Researcher: The target is an autophagy-related protein from a eukaryote.

Target sequence: MAKSSFKTEHPLERRQAEAARIREKYPDRIPVIVERAEKTDVPEIDKKKYLVPADLTVGQFVYVVRKRIKLSPEKAIFIFVKNILPPTAAMMSAIYEENKDEDGFLYMTYSGENTFGMMI

Starting binder: EEYEPEEDDEYEDVLLALGRIMFEVMRLFLRLLRRGRRFSPRIRRFVIEELEAFIEIFRRFIARNGDADPDIRRKLRELEEILRELKRAQ

In silico complex, binder last:
């Protein structure tokens, strides 16, 4: 089981304090950590931390992440929450409430087409 | 010590990022129209309606969160201007 790099680098108390500070400072934003899945053919993302408006859809957020990865136009990425592919029309607020970590962050993992078949 | 404005720069502001992307896509579409590229009225209407829906996200965000971020306001004004240009190009 691959561990989150963010969770490995920071103890729970620090992550909880950061998420609480972010939620207080930006109450209409969702703090999201985006990390690359193991054994994928897509590049590492250069920014892991995201502030996402609560009323954005998953599809809208995926589009921003795709642009950040510098992926060739013909390649697809897939973004997962707890190893499940969320519906693109779902609201990020709903995803957050159902899937937020005990530390207050929402964790998402992205992978390429090659790895997507293996994760299903 | 709780002041960390530089560490908040480690976060990508997704509203602004999406706004930049939308603006650049719409600029390209407008440029194609002005160079004579023809699109069906259905496609042109769809593009305008999508931009209108996106602008409403910015407006709702500002209404809920006040006028604290000048970058968000500036991006909204840019999106509103390009919407006007797209409507005039019809």
């Amino acid at each position: 089981m691959a561990k989150s790099s963010f969770k490995t680098e920071h103890p729970l108390e620090r992550r909880q304090a950061e998420a609480a500070r972010i939620r207080e400072k930006y109450p209409d934003r969702i703090p999201v950590i985006v990390e690359r899945a193991e054994k994928t053919d897509v590049p590492e993302i250069d920014k892991k931390k995201y502030l996402v408006p609560a009323d954005l859809t998953v599809g809208q957020f995926v589009y921003v992440v795709r642009k950040r990865i510098k992926l060739s136009p013909e390649k697809a990425i897939f973004i997962f929450v707890k190893n499940i592919l969320p519906p693109t029309a779902a609201m990020m607020s709903a995803i957050y409430e159902e899937n937020k970590d005990e530390d207050g962050f929402l964790y998402m993992t992205y992978s390429g087409e090659n790895t997507f078949g293996m994760m299903i | 010590e709780e002041y960390e404005p530089e560490e908040d720069d480690e976060y990508e502001d997704v509203l602004l990022a999406l706004g930049r992307i939308m603006f650049e896509v719409m600029r390209l579409f407008l440029r194609l129209l002005r160079r004579g590229r023809r699109f069906s009225p259905r496609i042109r209407r769809f593009v305008i309606e999508e931009l209108e829906a996106f602008i409403e996200i910015f407006r709702r965000f500002i209404a809920r969160n006040g006028d604290a971020d000048p970058d968000i306001r500036r991006k909204l004004r840019e999106l509103e201007e390009i919407l006007r240009e797209l409507k005039r190009a019809q």

Modeller: Every structure and binding outcome here is computed, and none is measured.

Researcher: The first variant is D8→N, E12→P and V14→A. Binder D8 contacts target R21, K25 and Y26. E12 pairs its backbone with target K49 and L51 and salt-bridges R68, while V14 nestles among target Y50, V52, P53, F61 and V64. How does it fare?

Modeller: It ranks far lower than the start, with no reliable pose. Proline lacks the backbone NH used in strand pairing, and alanine probably underfills the hydrophobic pocket, but their effects cannot be separated.

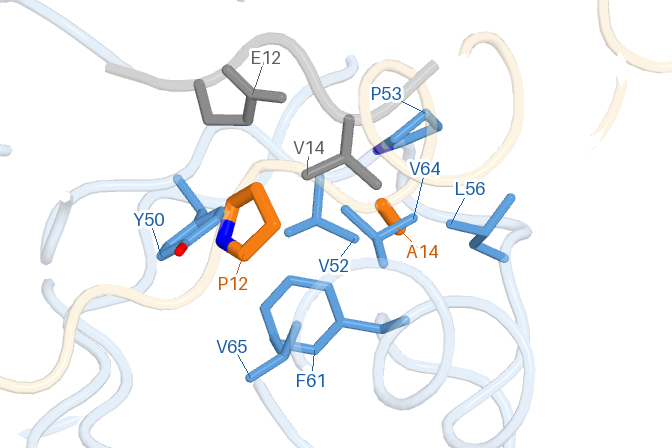
V14→A and E12→P on the earlier pose near target Y50, V52 and F61, with old side chains gray, new ones orange and target residues blue. In every panel, a dashed line is a polar contact in that particular model; the text counts only contacts that most of the models share.

Researcher: What about I21→G, V25→D and I43→E? Binder I21 lies against target Y63 and K67; the other two make no lasting contact.

Modeller: This ranks far higher and becomes the current lead. Binder D25 hydrogen-bonds to target Y63 and salt-bridges K67, and the backbone at G21 and M22 also bonds to Y63. E43 makes no steady contact, and binder R64 loses its bridge to target D28. Glycine may let the helix approach Y63 while aspartate complements the lysine, though neither is tested alone.

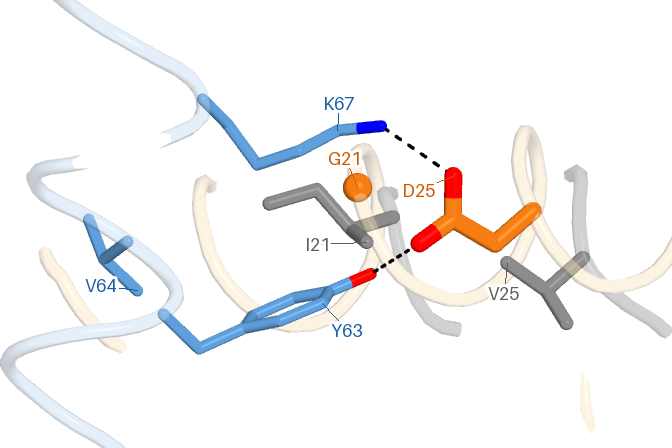
I21→G and V25→D beside target Y63, V64 and K67.

Researcher: On that background, take E12→F, A17→V and N65→H. Binder E12 bridges to target R68, A17 touches target V64, and N65 hydrogen-bonds to target D28.

Modeller: The variant ranks far lower, and its placement is uncertain. Phenylalanine cannot form the salt bridge, and valine may crowd the helix against the target.

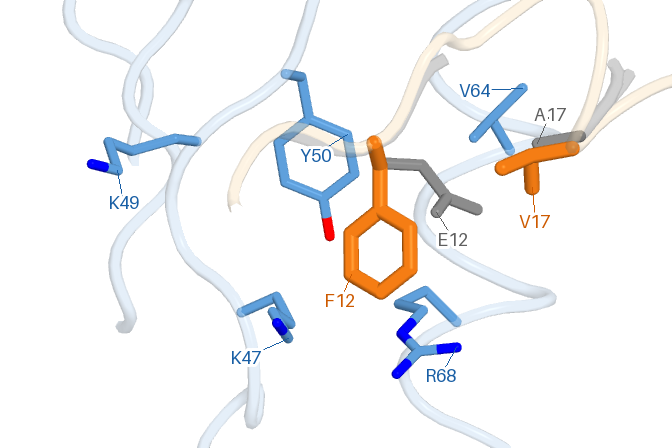
E12→F and A17→V near target Y50, V64 and R68.

Researcher: And D9→S, Y11→N and R64→E? Binder D9 has a backbone bond to target K47. Y11 sits among target I22, K49, Y50, L51 and F105 and hydrogen-bonds to E18. Binder R64 pairs with target D55.

Modeller: It falls far below the current lead. S9 keeps the backbone bond, but N11 reaches only target K49 and L51, and E64 loses the salt bridge. Emptying the aromatic pocket and facing an acidic patch with an acid are both plausible costs.

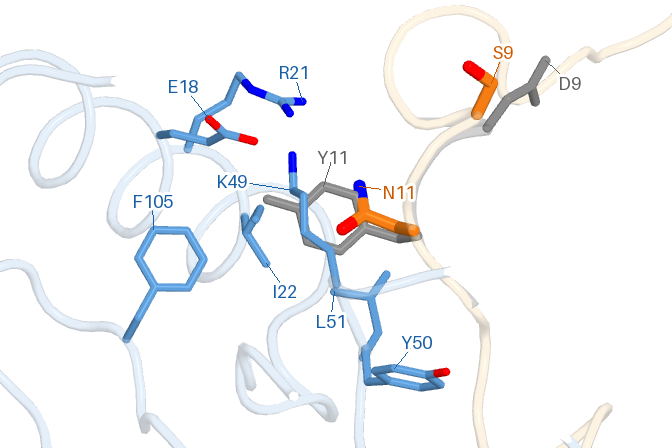
Y11→N and D9→S with target E18, I22, L51 and F105.

Researcher: Suppose we make E12→M and L18→N. Binder E12 has its strand pairing and salt bridge, and L18 rests on target Q60, Y63 and V64.

Modeller: That ranks far lower, without a dependable pose. Methionine removes the charge, and polar asparagine probably suits the largely hydrophobic patch poorly.

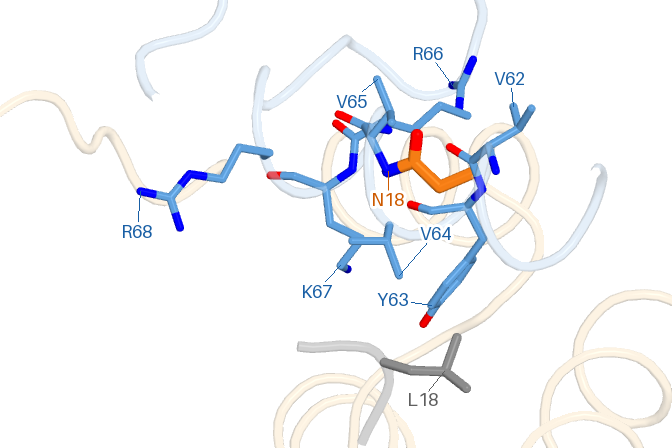
L18→N on the earlier pose, near target Y63 and V64.

Researcher: How do D25→E and A53→V do? Binder D25 engages target Y63 and K67, while A53 has no regular partner on the target.

Modeller: They rank far lower. E25 keeps both interactions, and V53 gains none. Binder M22 loses its bond to target Y63, and L18 leaves target Q60, so the extra bulk may displace the helix, but the contacts hardly explain so large a drop.

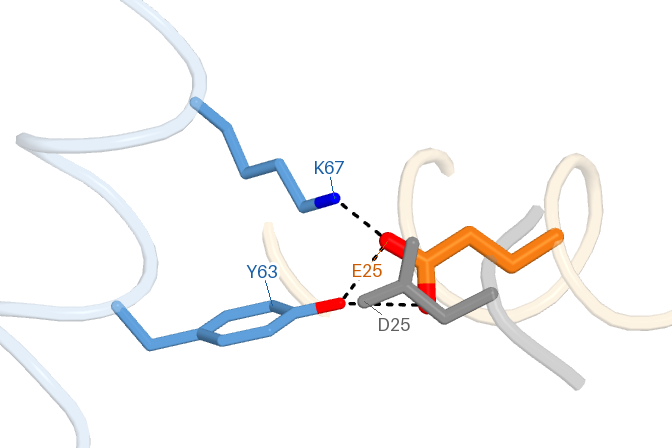
D25→E beside target Y63 and K67.

Researcher: Consider A17→K, E24→R and I57→F. Binder A17 touches target V64, E24 grazes target K67, and I57 leans on target L56.

Modeller: The ranking is far lower, and no trustworthy complex emerges. The added positive charges may be repelled around target K67 and R68, and phenylalanine may be too large beside L56.

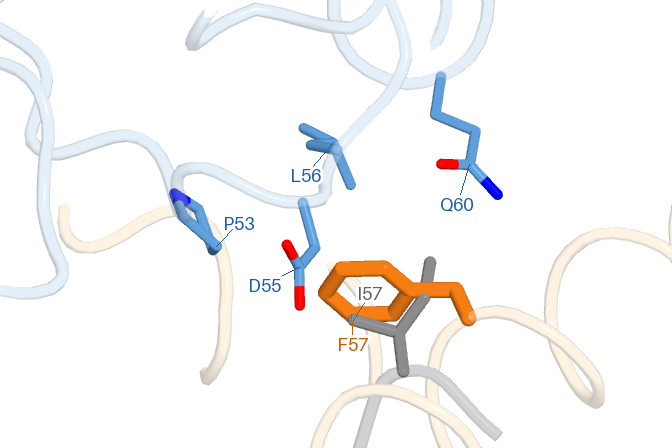
I57→F near target P53, D55, L56 and Q60.

Researcher: What happens with L15→A and M22→Q? Binder L15 covers target P53, and M22 bonds to target Y63 through its backbone.

Modeller: This pair ranks far lower too, with the pose unresolved. Alanine likely leaves P53 exposed. Glutamine could keep a backbone bond, but might disturb the binder's own packing.

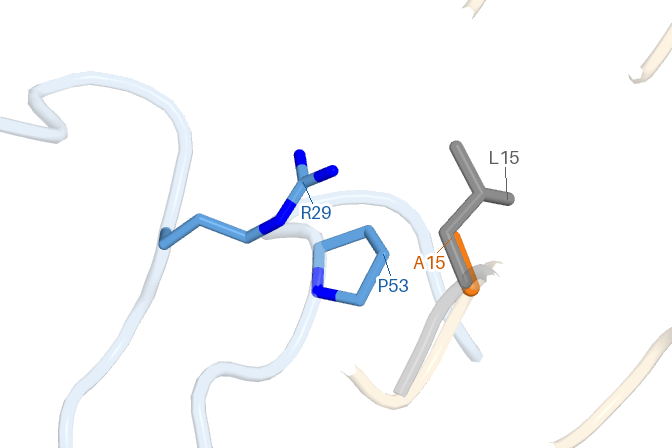
L15→A beside target R29 and P53.

Researcher: Now E10→Y, Y11→M and L18→M. Binder E10 salt-bridges target K49, Y11 fills the pocket by target I22 and F105, and L18 meets target Q60, Y63 and V64.

Modeller: It ranks lower. Y10 takes over much of the pocket, including the bond to target E18, while M11 moves toward target V64 and R68. M18 touches target L56 and V64. The loop seems to slip by a residue, restoring a ring to the pocket at the price of binder D8's bonds to target R21, K25 and Y26.

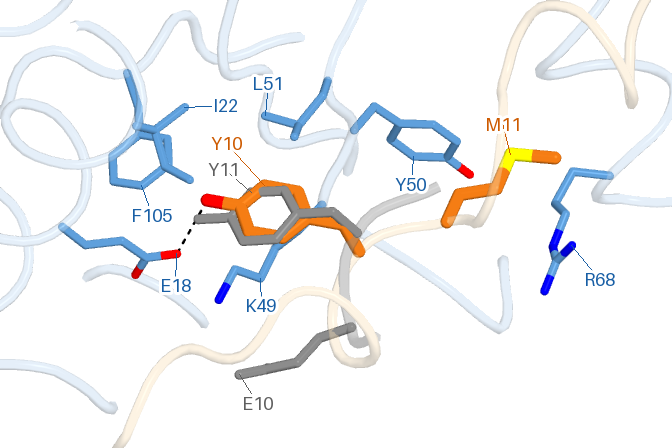
Y11→M and E10→Y among target E18, I22, K49 and R68.

Researcher: And I57→V with D71→A? Binder I57 contacts target L56, and D71, in the third helix, has no steady target contact.

Modeller: This variant ranks higher and is now the current lead. V57 still meets L56, A71 stays off the interface, and binder R64 regains its bridge to target D28. The smaller valine may let the second helix settle, although A71 could contribute through the fold.

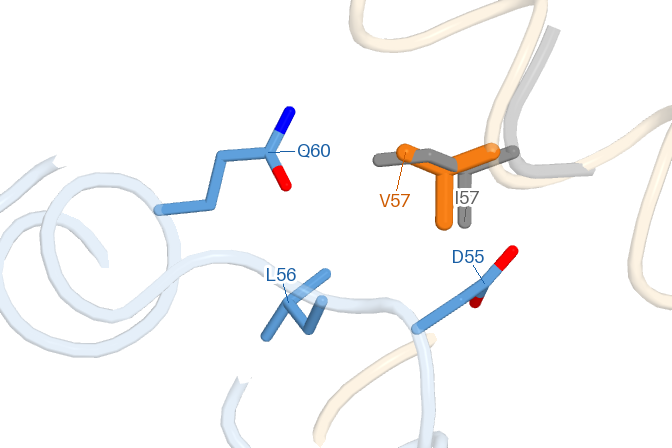
I57→V beside target D55, L56 and Q60.

Researcher: From there, what of L15→I, E43→I and V57→L? Binder L15 sits on target P53, V57 sits on target L56, and E43 has no persistent contact.

Modeller: The combination ranks lower. I15 keeps P53 and I43 gains nothing, but L57 only brushes target D55, L56 and Q60, and binder R64 loses target D28 again. That fits a preference for a compact residue at 57, without proving it.

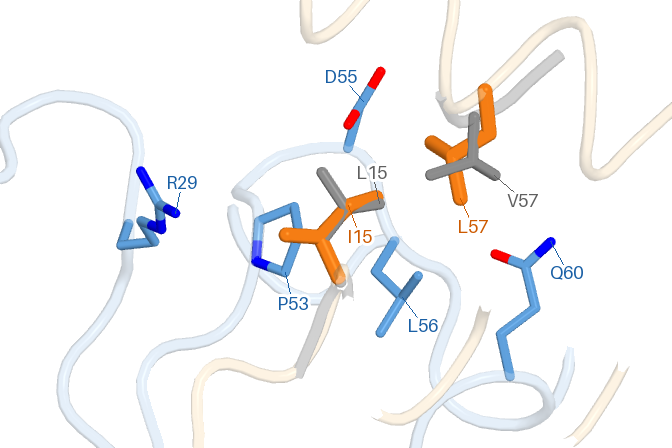
V57→L and L15→I near target P53, L56 and Q60.

Researcher: Next come D13→S and A53→G. Binder D13 salt-bridges target R29, and A53 just reaches target Q60.

Modeller: Together they rank far lower. S13 merely skims target R29 and L51, and G53 still grazes Q60. The lost charge pair is a likely cause, and glycine may also loosen the second helix.

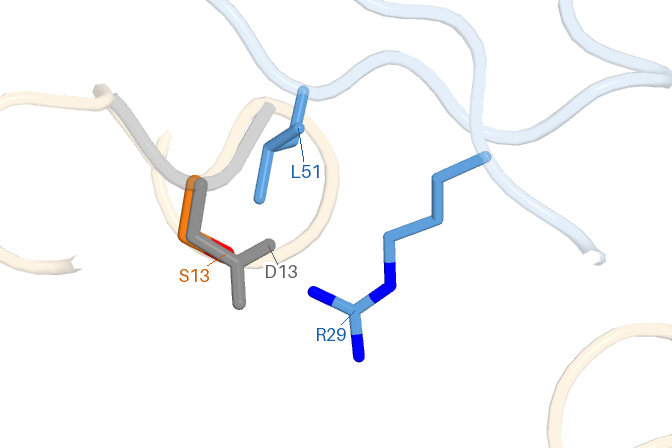
D13→S beside target R29 and L51.

Researcher: How about E7→F, E10→I and F54→D? Binder E7 and E10 pair with target R21 and K49 respectively, and F54 lies against target Q60 and Y63.

Modeller: It ranks far lower, and the docking is unclear. The mutations strip acids from beside basic residues and put a charge where a ring packed; either could be responsible.

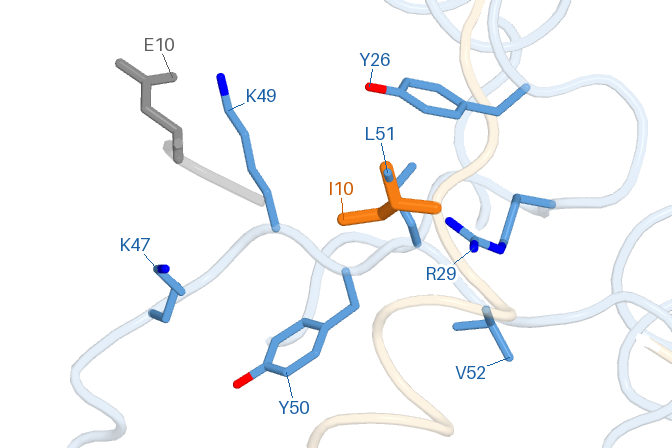
E10→I on the earlier pose, near target K47, K49 and Y50.

Researcher: What do E12→H and D13→R give? These binder acids bridge to target R68 and R29 respectively.

Modeller: A far lower rank, with no convincing pose. Neither replacement can keep its salt bridge, and binder R13 would probably repel target R29.

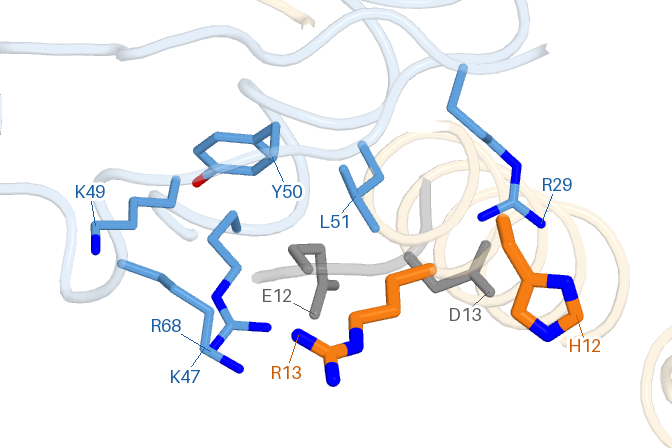
E12→H and D13→R on the earlier pose, near target R29 and R68.

Researcher: Take E7→D, D8→N and L33→A. Binder E7 pairs with target R21, D8 engages target R21, K25 and Y26, and L33 has no stable target contact.

Modeller: It ranks about level, so the current lead stays. D7 inherits D8's contacts, N8 lightly touches target K47, and A33 remains uninvolved. This basic patch apparently accepts an aspartate from either position.

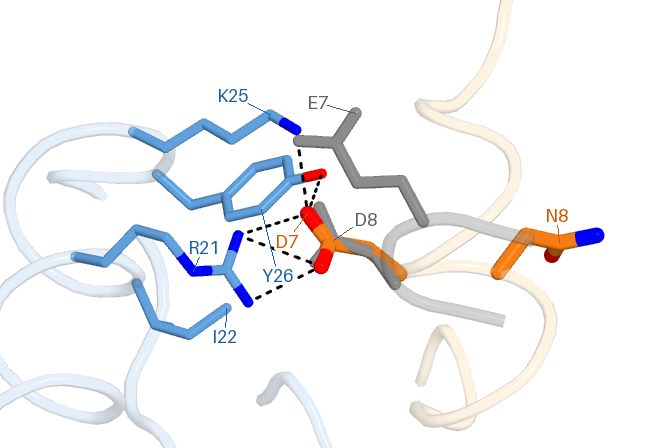
E7→D and D8→N with target R21, K25 and Y26.

Researcher: And E12→L plus N65→Y? Binder E12 contacts target K47, K49, Y50, L51 and R68, while N65 hydrogen-bonds to target D28.

Modeller: The result ranks far lower, and the pose shifts. Y65 keeps its bond, but L12 loses steady contact, and binder D8 trades target K25 and Y26 for R29. The glutamate may help hold the loop in register.

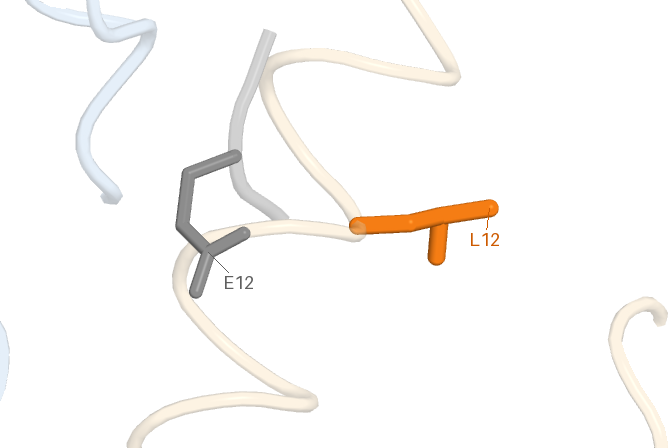
E12→L, with the old binder laid onto the new pose and no target residue near enough to draw.

Researcher: What about E7→L, A17→V and M22→F? Binder E7 bridges to target R21, A17 grazes target V64, and M22 has its backbone bond to target Y63.

Modeller: This ranks far lower. L7 only skirts target E18 and R21. V17 rests against V64 and F22 adds packing with Y63, yet binder L18 loses target Q60. The missing salt bridge or a crowded helix may outweigh the added packing.

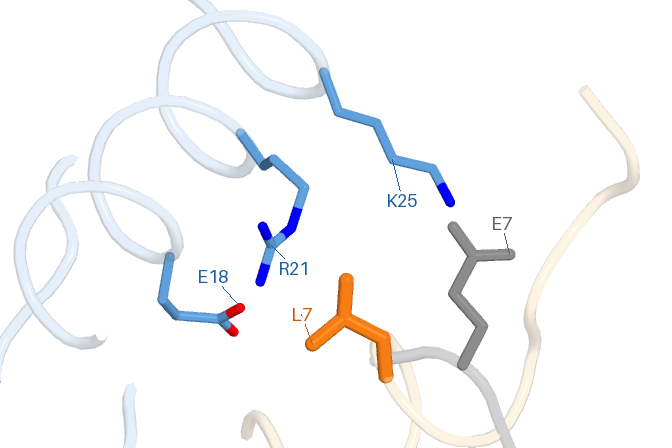
E7→L near target E18, R21 and K25.

Researcher: Which design comes out best, then?

Modeller: The one carrying I21→G, V25→D, I43→E, I57→V and D71→A. It ranks far higher than the start, and its predicted interface is confident.

Final binder: EEYEPEEDDEYEDVLLALGRGMFEDMRLFLRLLRRGRRFSPRERRFVIEELEAFIEVFRRFIARNGDADPAIRRKLRELEEILRELKRAQ

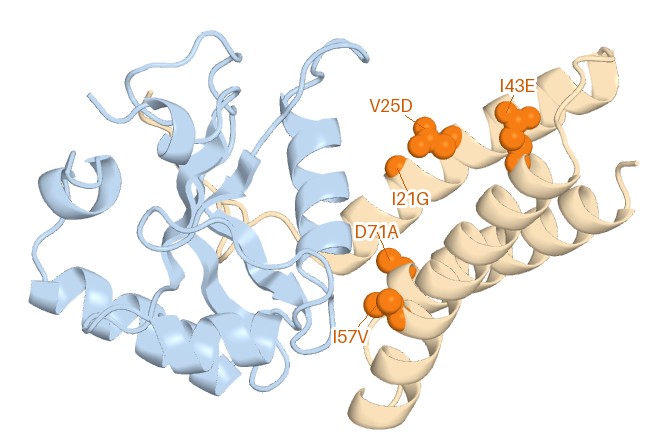
The whole final complex, with the target pale blue, the binder pale orange and the side chains changed from the start as orange spheres.

Researcher: So what does this target want from a binder?

Modeller: The predictions favor an acidic loop paired along the target strand at K49 and L51, with binder Y11 in the pocket by target I22 and F105 and binder V14 in the one by target V52 and F61. Around these anchors they favor acids: at binder 7 or 8 for target R21 and K25, at 10 for K49, at 12 for R68 and at 13 for R29.

On the helices, they favor hydrophobic L15, L18 and F54, small residues at binder 17 and 21, D25 facing target Y63 and K67, compact V57 against target L56, and R64 facing target D28 and D55.

They disfavor shrinking the anchors, replacing binder E12 or D13, reversing paired charges, and adding bulk at binder 17 or 57. Because mutations always come in groups, each single-position preference remains an inference.